Side-chain substitutions in a minibinder designed against a sigma-70 region 4 protein

The target is an RNA polymerase sigma-70 region 4 domain-containing protein from Eubacteriales, and the sequence used may be only one domain of it. Its binding site is a mostly helical surface with short loops, where hydrophobic side chains lie among polar and acidic ones.

Target sequence: MSKSEFETVLSGLECVKRPVEDAVLRNLRLENLRGAITELDVQGQNLLSLRYSGELTMEEIGQIYGISRMAVSKRLKKLHEKLGSSVS

Starting design, a 74-residue minibinder: SEVIELIREGKPPFKIIKLFKKASKATRKAILKEGVKIAKEQKSESIRKIVIALAMVASGDPLMEAKALKQLAN

Structure prediction before any mutation:
Amino acid sequence: MSKSEFETVLSGLECVKRPVEDAVLRNLRLENLRGAITELDVQGQNLLSLRYSGELTMEEIGQIYGISRMAVSKRLKKLHEKLGSSVS
Amino acid sequence: SEVIELIREGKPPFKIIKLFKKASKATRKAILKEGVKIAKEQKSESIRKIVIALAMVASGDPLMEAKALKQLAN
Repeated sequence: MSKSEFETVLSGLECVKRPVEDAVLRNLRLENLRGAITELDVQGQNLLSLRYSGELTMEEIGQIYGISRMAVSKRLKKLHEKLGSSVS
Repeated sequence: SEVIELIREGKPPFKIIKLFKKASKATRKAILKEGVKIAKEQKSESIRKIVIALAMVASGDPLMEAKALKQLAN
């Protein structure tokens, strides 16, 4: 994933509430997120690549895996929860 | 496009990836969407794996490209 793609993921994880932060704190969070993504298993990394690097919709990702859009959404939610704990 | 034809023909993944990397961001997105359709239409695991690999390469991260090539070698 590119830096801008990581920033998009990070912004989504921080959407609930975000105080004024300096660039140093945001860069530390980006590095934590990068580390957490690299530690995901192959399935998790593939899913993130399809969604954020490939910009495919959840329906299109489901067509690749032969599963429903809802099943893709559930897998992404679990990944976001795992990644959110790494950046908080 | 040439990349789409190579995907349909089942050509070696390294050539497909090489040409994909030269494409613009918009063209790479179009290739991925068409690849999804082809993989579903042909029920092809090989094409599905190529589409996933291309999405990994789309990140621009050399580490993701290396992982994509390793996955395709299996």

All structures and all gains or losses in binding described here come from computation, and none has been checked by experiment. Initially, binder helix 3 lies along the target from Gly54 to Ile64, helix 4 meets target Asn46, Leu50 and Tyr65, and helix 5 hydrogen-bonds to target Gln45 and Asn46. Each trial makes substitutions in the best binder so far, called the reference.

The first trial makes A39V in helix 3, and predicted affinity is much higher. Ala39 has no lasting contact with the target, whereas valine reaches target Ile64, and nearby binder Val36 gains contact with target Gln63. The branched side chain probably extends the hydrophobic cover over Ile64. This design becomes the reference.

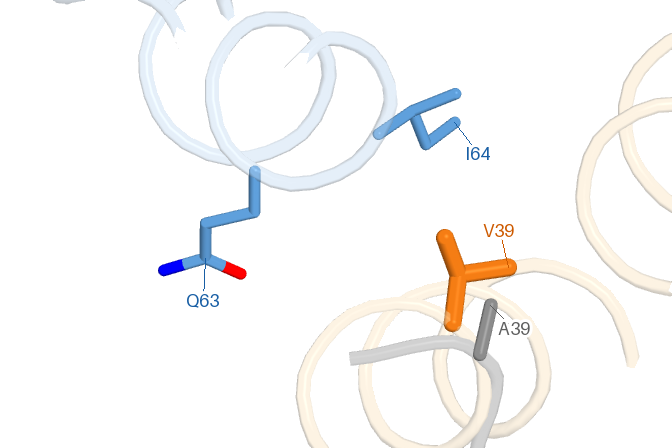
A39V near target Gln63 and Ile64, with the old side chain in gray, the new one in orange and target residues in blue. The close-ups each come from a single predicted structure, whose polar contacts are dashed; the text counts only contacts that most of the models share.

Trial 2 combines V36L in helix 3 with A55S in helix 4 and comes out far behind in the prediction. In the reference, Val36 sits against target Leu56, Glu60, Gln63 and Ile64, and Ala55 against target Leu50. The variant cannot be placed reliably on the target, so crowding by leucine and a hydroxyl beside Leu50 remain only possible causes. Both are dropped.

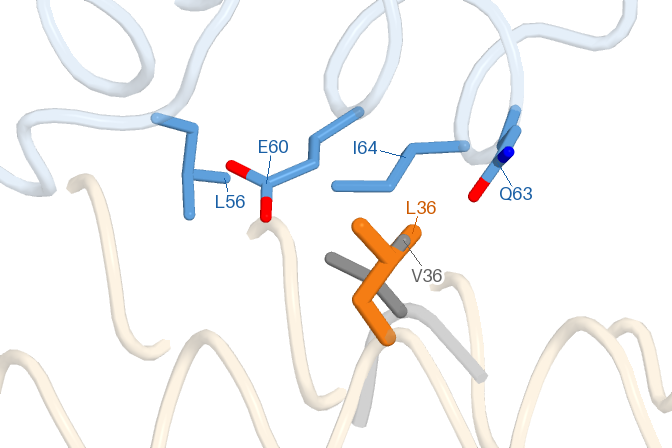
V36L with target Leu56, Glu60, Gln63 and Ile64.

In trial 3, R48K and A55L, both in helix 4, are expected to hurt badly and are discarded. Arg48 lies against target Ile64 and hydrogen-bonds to its backbone, but the variant has no trustworthy arrangement to compare. Leucine may be too large for the space Ala55 occupies beside target Leu50, although the pair cannot be separated.

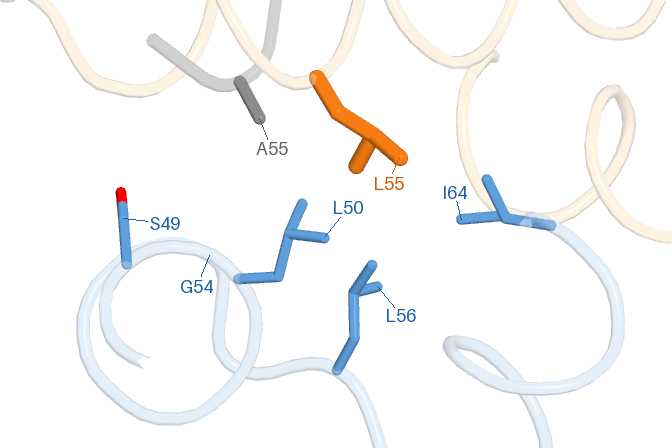
A55L with target Ser49, Leu50, Gly54, Leu56 and Ile64.

With M56G in helix 4, trial 4 is predicted to bind more weakly. Met56 only grazes target Asn46 and Ser49, and glycine grazes just Ser49. Despite new backbone hydrogen bonds near the target's N terminus, binder Val39 loses target Ile64 and binder Ile52 loses target Leu50, which may explain the cost. Methionine stays.

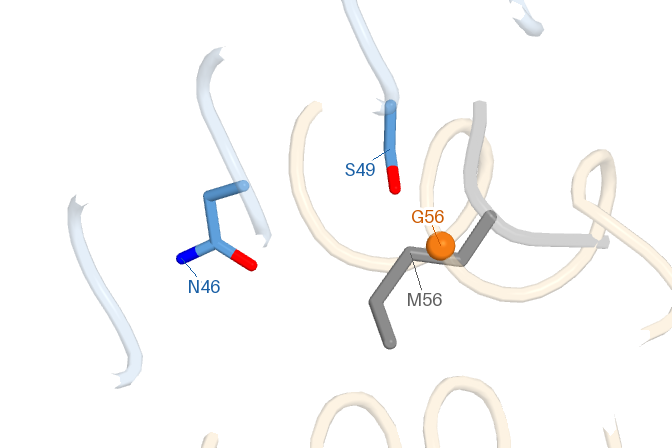
M56G beside target Asn46 and Ser49.

Trial 5, I52A in helix 4, scores below the reference in predicted affinity. Ile52 nestles among target Asn46, Leu50 and Tyr65, while alanine merely brushes target Ile64. The binder shifts, and its Leu32 and Val36 lose target Gly54 and Leu56, respectively. Isoleucine appears to anchor the interface and is retained.

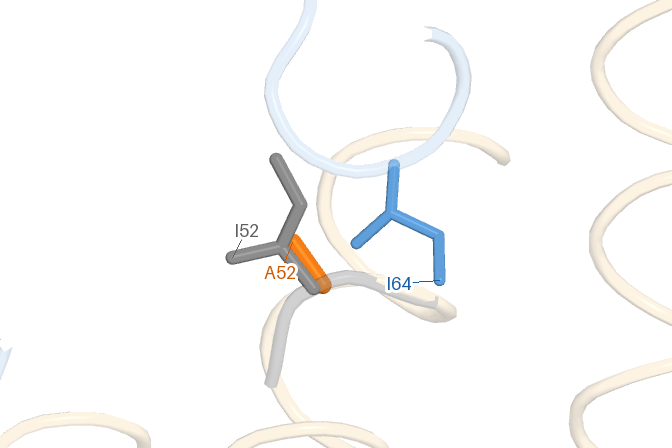
I52A near target Ile64, with the old binder laid onto the new pose.

Trial 6 pairs K40R in helix 3 with M64F in helix 5, and predicted affinity is higher. Arg40 keeps lysine's contact with target Gln63 and adds a hydrogen bond to it. Met64 only skims target Ser49, whereas the phenylalanine ring rests on target Met1. Either gain could be responsible, and both enter the reference.

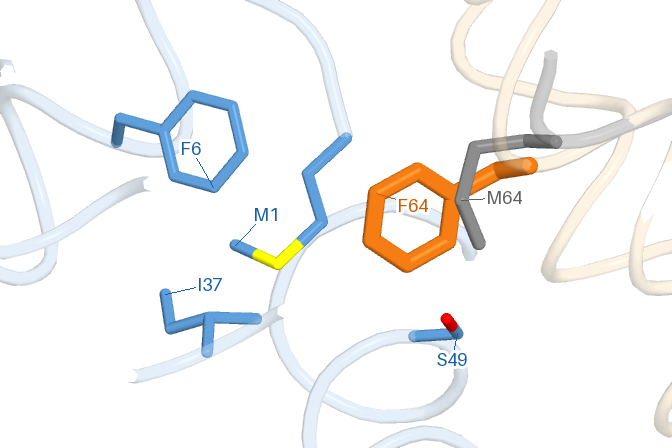
M64F with target Met1, Phe6, Ile37 and Ser49.

A26K in helix 3 and F64W, tested in trial 7, come out ahead in the prediction and are carried forward. Neither residue at binder position 26 holds a contact with the target. Tryptophan keeps target Met1 and also reaches Ile37 and Gln45, so its broader ring is the likelier contributor, although it is not tested alone.

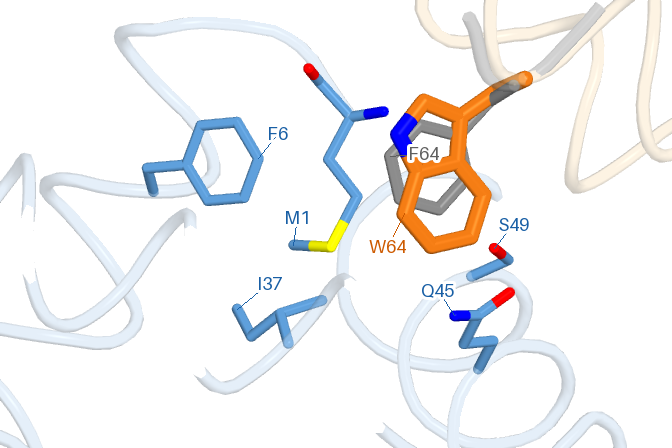
F64W with target Met1, Phe6, Ile37, Gln45 and Ser49.

For trial 8, M56K with W64M, predicted affinity is much lower. Lys56 trades methionine's contact with target Ser49 for a hydrogen bond to target Asn46, while binder Gln71 loses its own bond to Asn46. Met64 gives up the ring's packing and only brushes target Gln45 and Ser49. The new bond seems poor compensation, and neither substitution is kept.

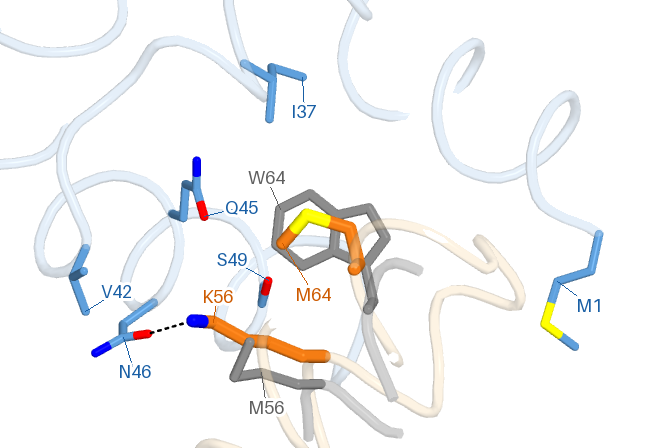
W64M and M56K with target Met1, Ile37, Val42, Gln45, Asn46 and Ser49.

Trial 9 introduces R48E and I50T in helix 4, which together are expected to hurt. Glu48 still lies against target Ile64, and binder position 50 has no persistent target contact before or after, so the contacts do not explain the result. Added negative charge near an acidic surface, or weaker packing within the binder, might. The reference stands.

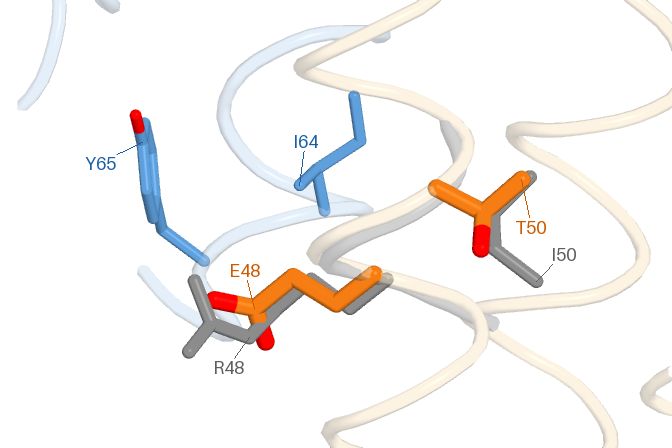
R48E and I50T with target Ile64 and Tyr65.

Reverting to the starting residues through R40K and W64M, trial 10 falls behind in the prediction. Lys40 touches target Gln63 as arginine does, but Met64 makes only glancing contact with target Met1 and Ser49 in place of tryptophan's broad packing. This again suggests a preference for a ring, and Arg40 and Trp64 remain.

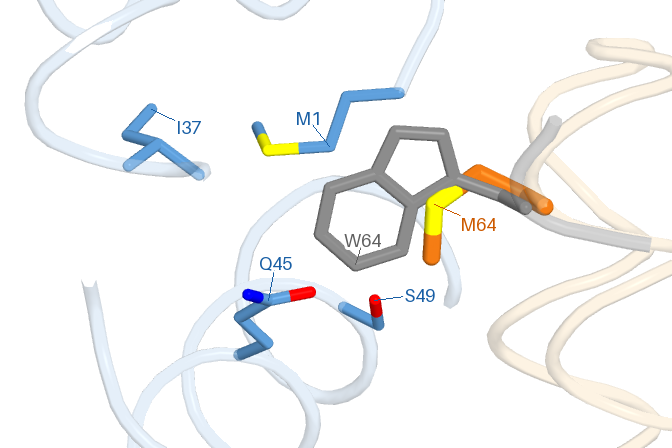
W64M with target Met1, Ile37, Gln45 and Ser49.

Trial 11 applies M56G to the present reference, and predicted affinity is lower. Met56 now presses on target Ser49, which glycine scarcely reaches. Binder Ala55 picks up contact with Ser49, apparently too little to make up the difference, and the substitution is set aside.

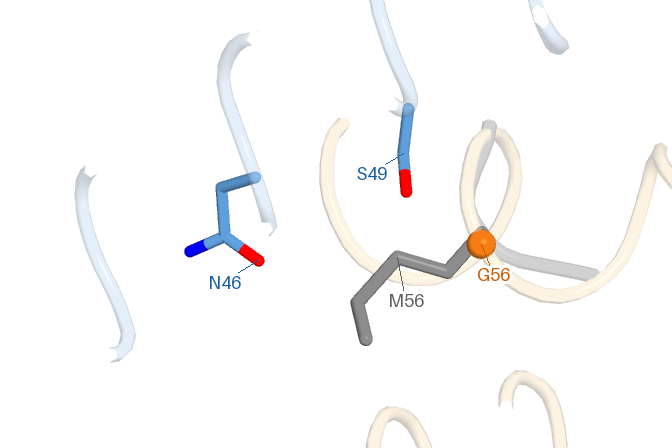
M56G near target Asn46 and Ser49.

In trial 12, M56G accompanies A58M, also in helix 4, and the design is predicted to bind more weakly. Met58 lies against target Ser53, which alanine only grazes, but position 56 again gives up its packing on target Ser49. The added bulk does not seem to offset that loss, and the reference is unchanged.

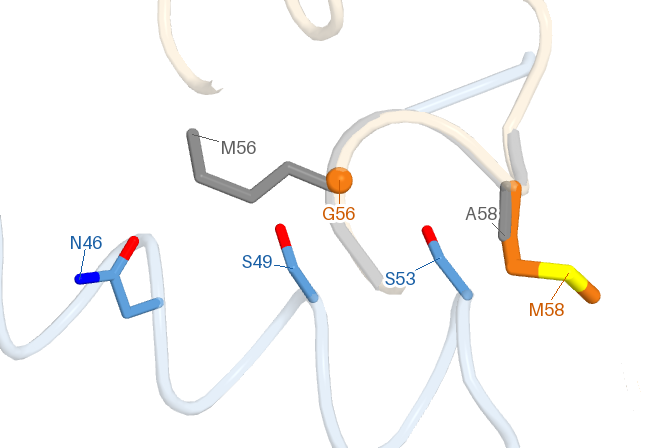
M56G and A58M with target Asn46, Ser49 and Ser53.

Trial 13 brings together K33E in helix 3, S59N in the loop after helix 4, and W64L, and scores far below the reference in predicted affinity. The substitutions remove Lys33's salt bridge with target Glu60, alter a residue touching target Met1, and take away the aromatic ring. The variant's placement is too uncertain to assign blame, though repulsion from Glu60 is plausible. All are discarded.

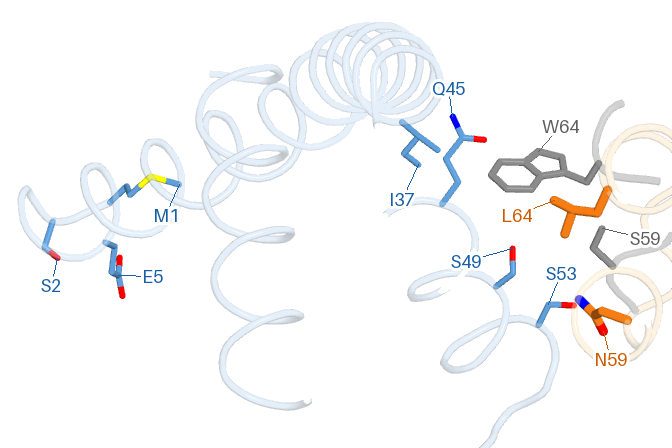
W64L and S59N with target Met1, Ser2, Glu5, Ile37, Gln45, Ser49 and Ser53.

Trial 14 combines M56G, W64F and, in helix 5, K67L, and is predicted to bind more tightly. Phe64 leaves tryptophan's site for target Leu48, Ser49 and Ser53, and Leu67 settles against target Gln45, which lysine only brushed. The backbones of binder Ala55, Gly56 and Ser59 now hydrogen-bond to target Ser53, and Ala55 also bonds to the backbone of target Gly54.

Glycine may permit this close approach, but only in the right surroundings, since alone it is unfavorable beside either Met64 or Trp64. The credit belongs to the combination, which becomes the reference.

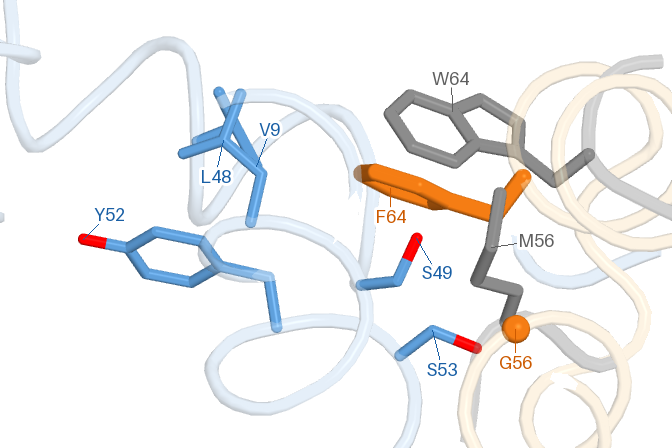
W64F and M56G with target Val9, Leu48, Ser49, Tyr52 and Ser53, with the old binder laid onto the new pose.

With V36A, R48M and F64W in trial 15, predicted affinity is essentially unchanged. Ala36 retains target Ile64 but loses Leu56, Glu60 and Gln63, while Met48 touches Ile64 as arginine does. Trp64 keeps phenylalanine's partners and adds target Ile37. Gains and losses may cancel, and the reference stays.

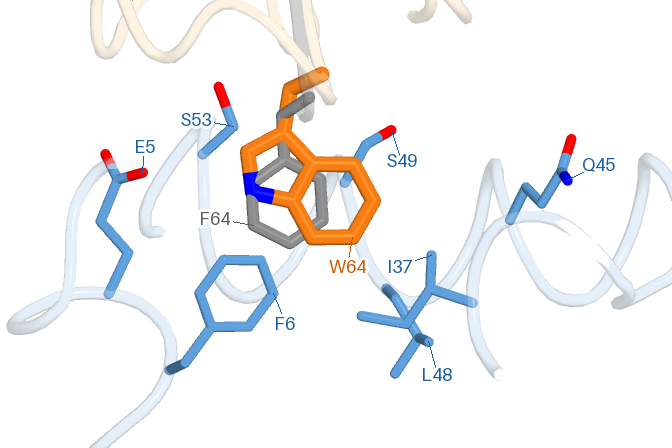
F64W with target Glu5, Phe6, Ile37, Gln45, Leu48, Ser49 and Ser53.

Trial 16, K25E in helix 3, comes out level in the prediction and is not adopted. Lys25 has no steady target partner in the reference, and glutamate brings a like charge near target Glu55. Any repulsion appears small, or is balanced by renewed contacts of binder Ser59 and Phe64 with target Met1.

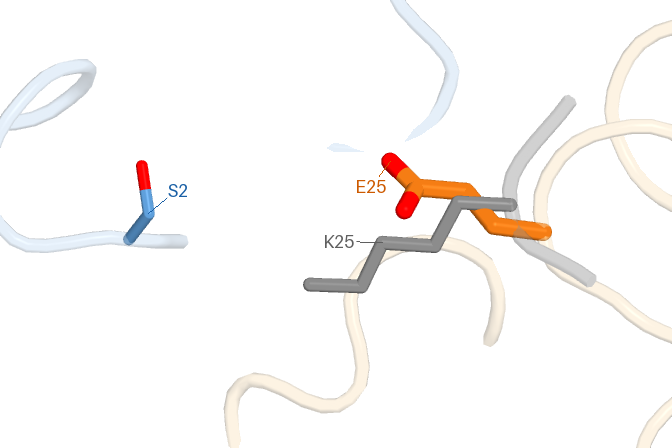
K25E with target Ser2.

In trial 17, K29L in helix 3 and R48K are expected to make little difference. Leu29 lies against target Gly54 and Glu55 without lysine's salt bridge, but binder Lys25 forms one with Glu55, perhaps standing in. Lys48 keeps target Ile64 and adds Tyr65. Neither is carried forward.

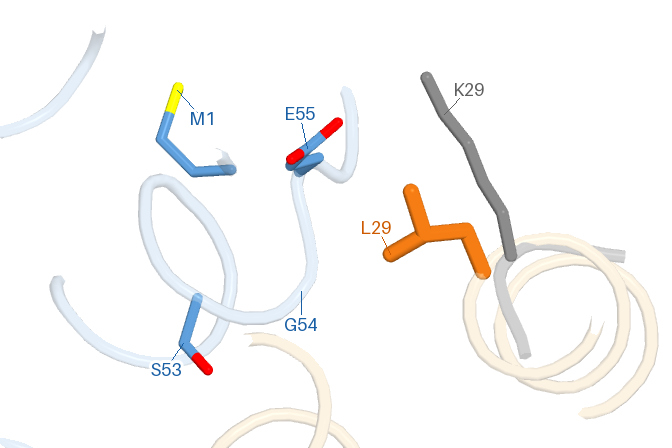
K29L with target Met1, Ser53, Gly54 and Glu55.

The best design overall is that of trial 14, carrying A26K, A39V, K40R, M56G, M64F and K67L relative to the start. Its interface is modelled with confidence, and its predicted affinity is far higher than that of the starting design.

Final design: SEVIELIREGKPPFKIIKLFKKASKKTRKAILKEGVKIVREQKSESIRKIVIALAGVASGDPLFEALALKQLAN

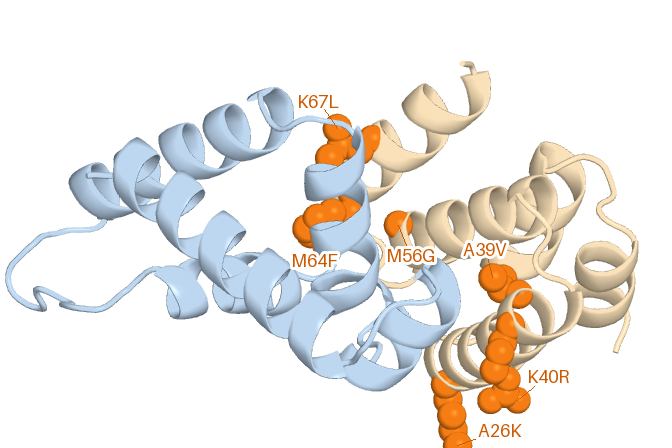
The final complex, with the target in pale blue, the binder in pale orange and side chains that differ from the start as orange spheres.

The predictions favor hydrophobic cover over target Leu50, Ile64 and Tyr65, supported most directly by binder Val39 and Ile52, with Val36 and Ala55 alongside. They also favor an aromatic ring at binder position 64. Gly56 is favored only in the combination with Phe64 and Leu67, where the binder's backbone hydrogen-bonds to target Ser53 and Gly54. Binder Leu63, never varied, covers target Phe6, Arg34 and Ile37. Around these contacts, binder Lys29 and Lys33 pair with target Glu55 and Glu60, Arg40 meets target Gln63, and Gln71 bonds to target Asn46, although the charges at positions 25 and 29 appear individually replaceable.

The predictions argue against shrinking binder Ile52 or removing Met56 by itself. On the weaker evidence of combined substitutions, they also disfavor serine or leucine at binder position 55, leucine at 36, lysine at 56, a nonaromatic residue at 64, and glutamate at 33 or 48.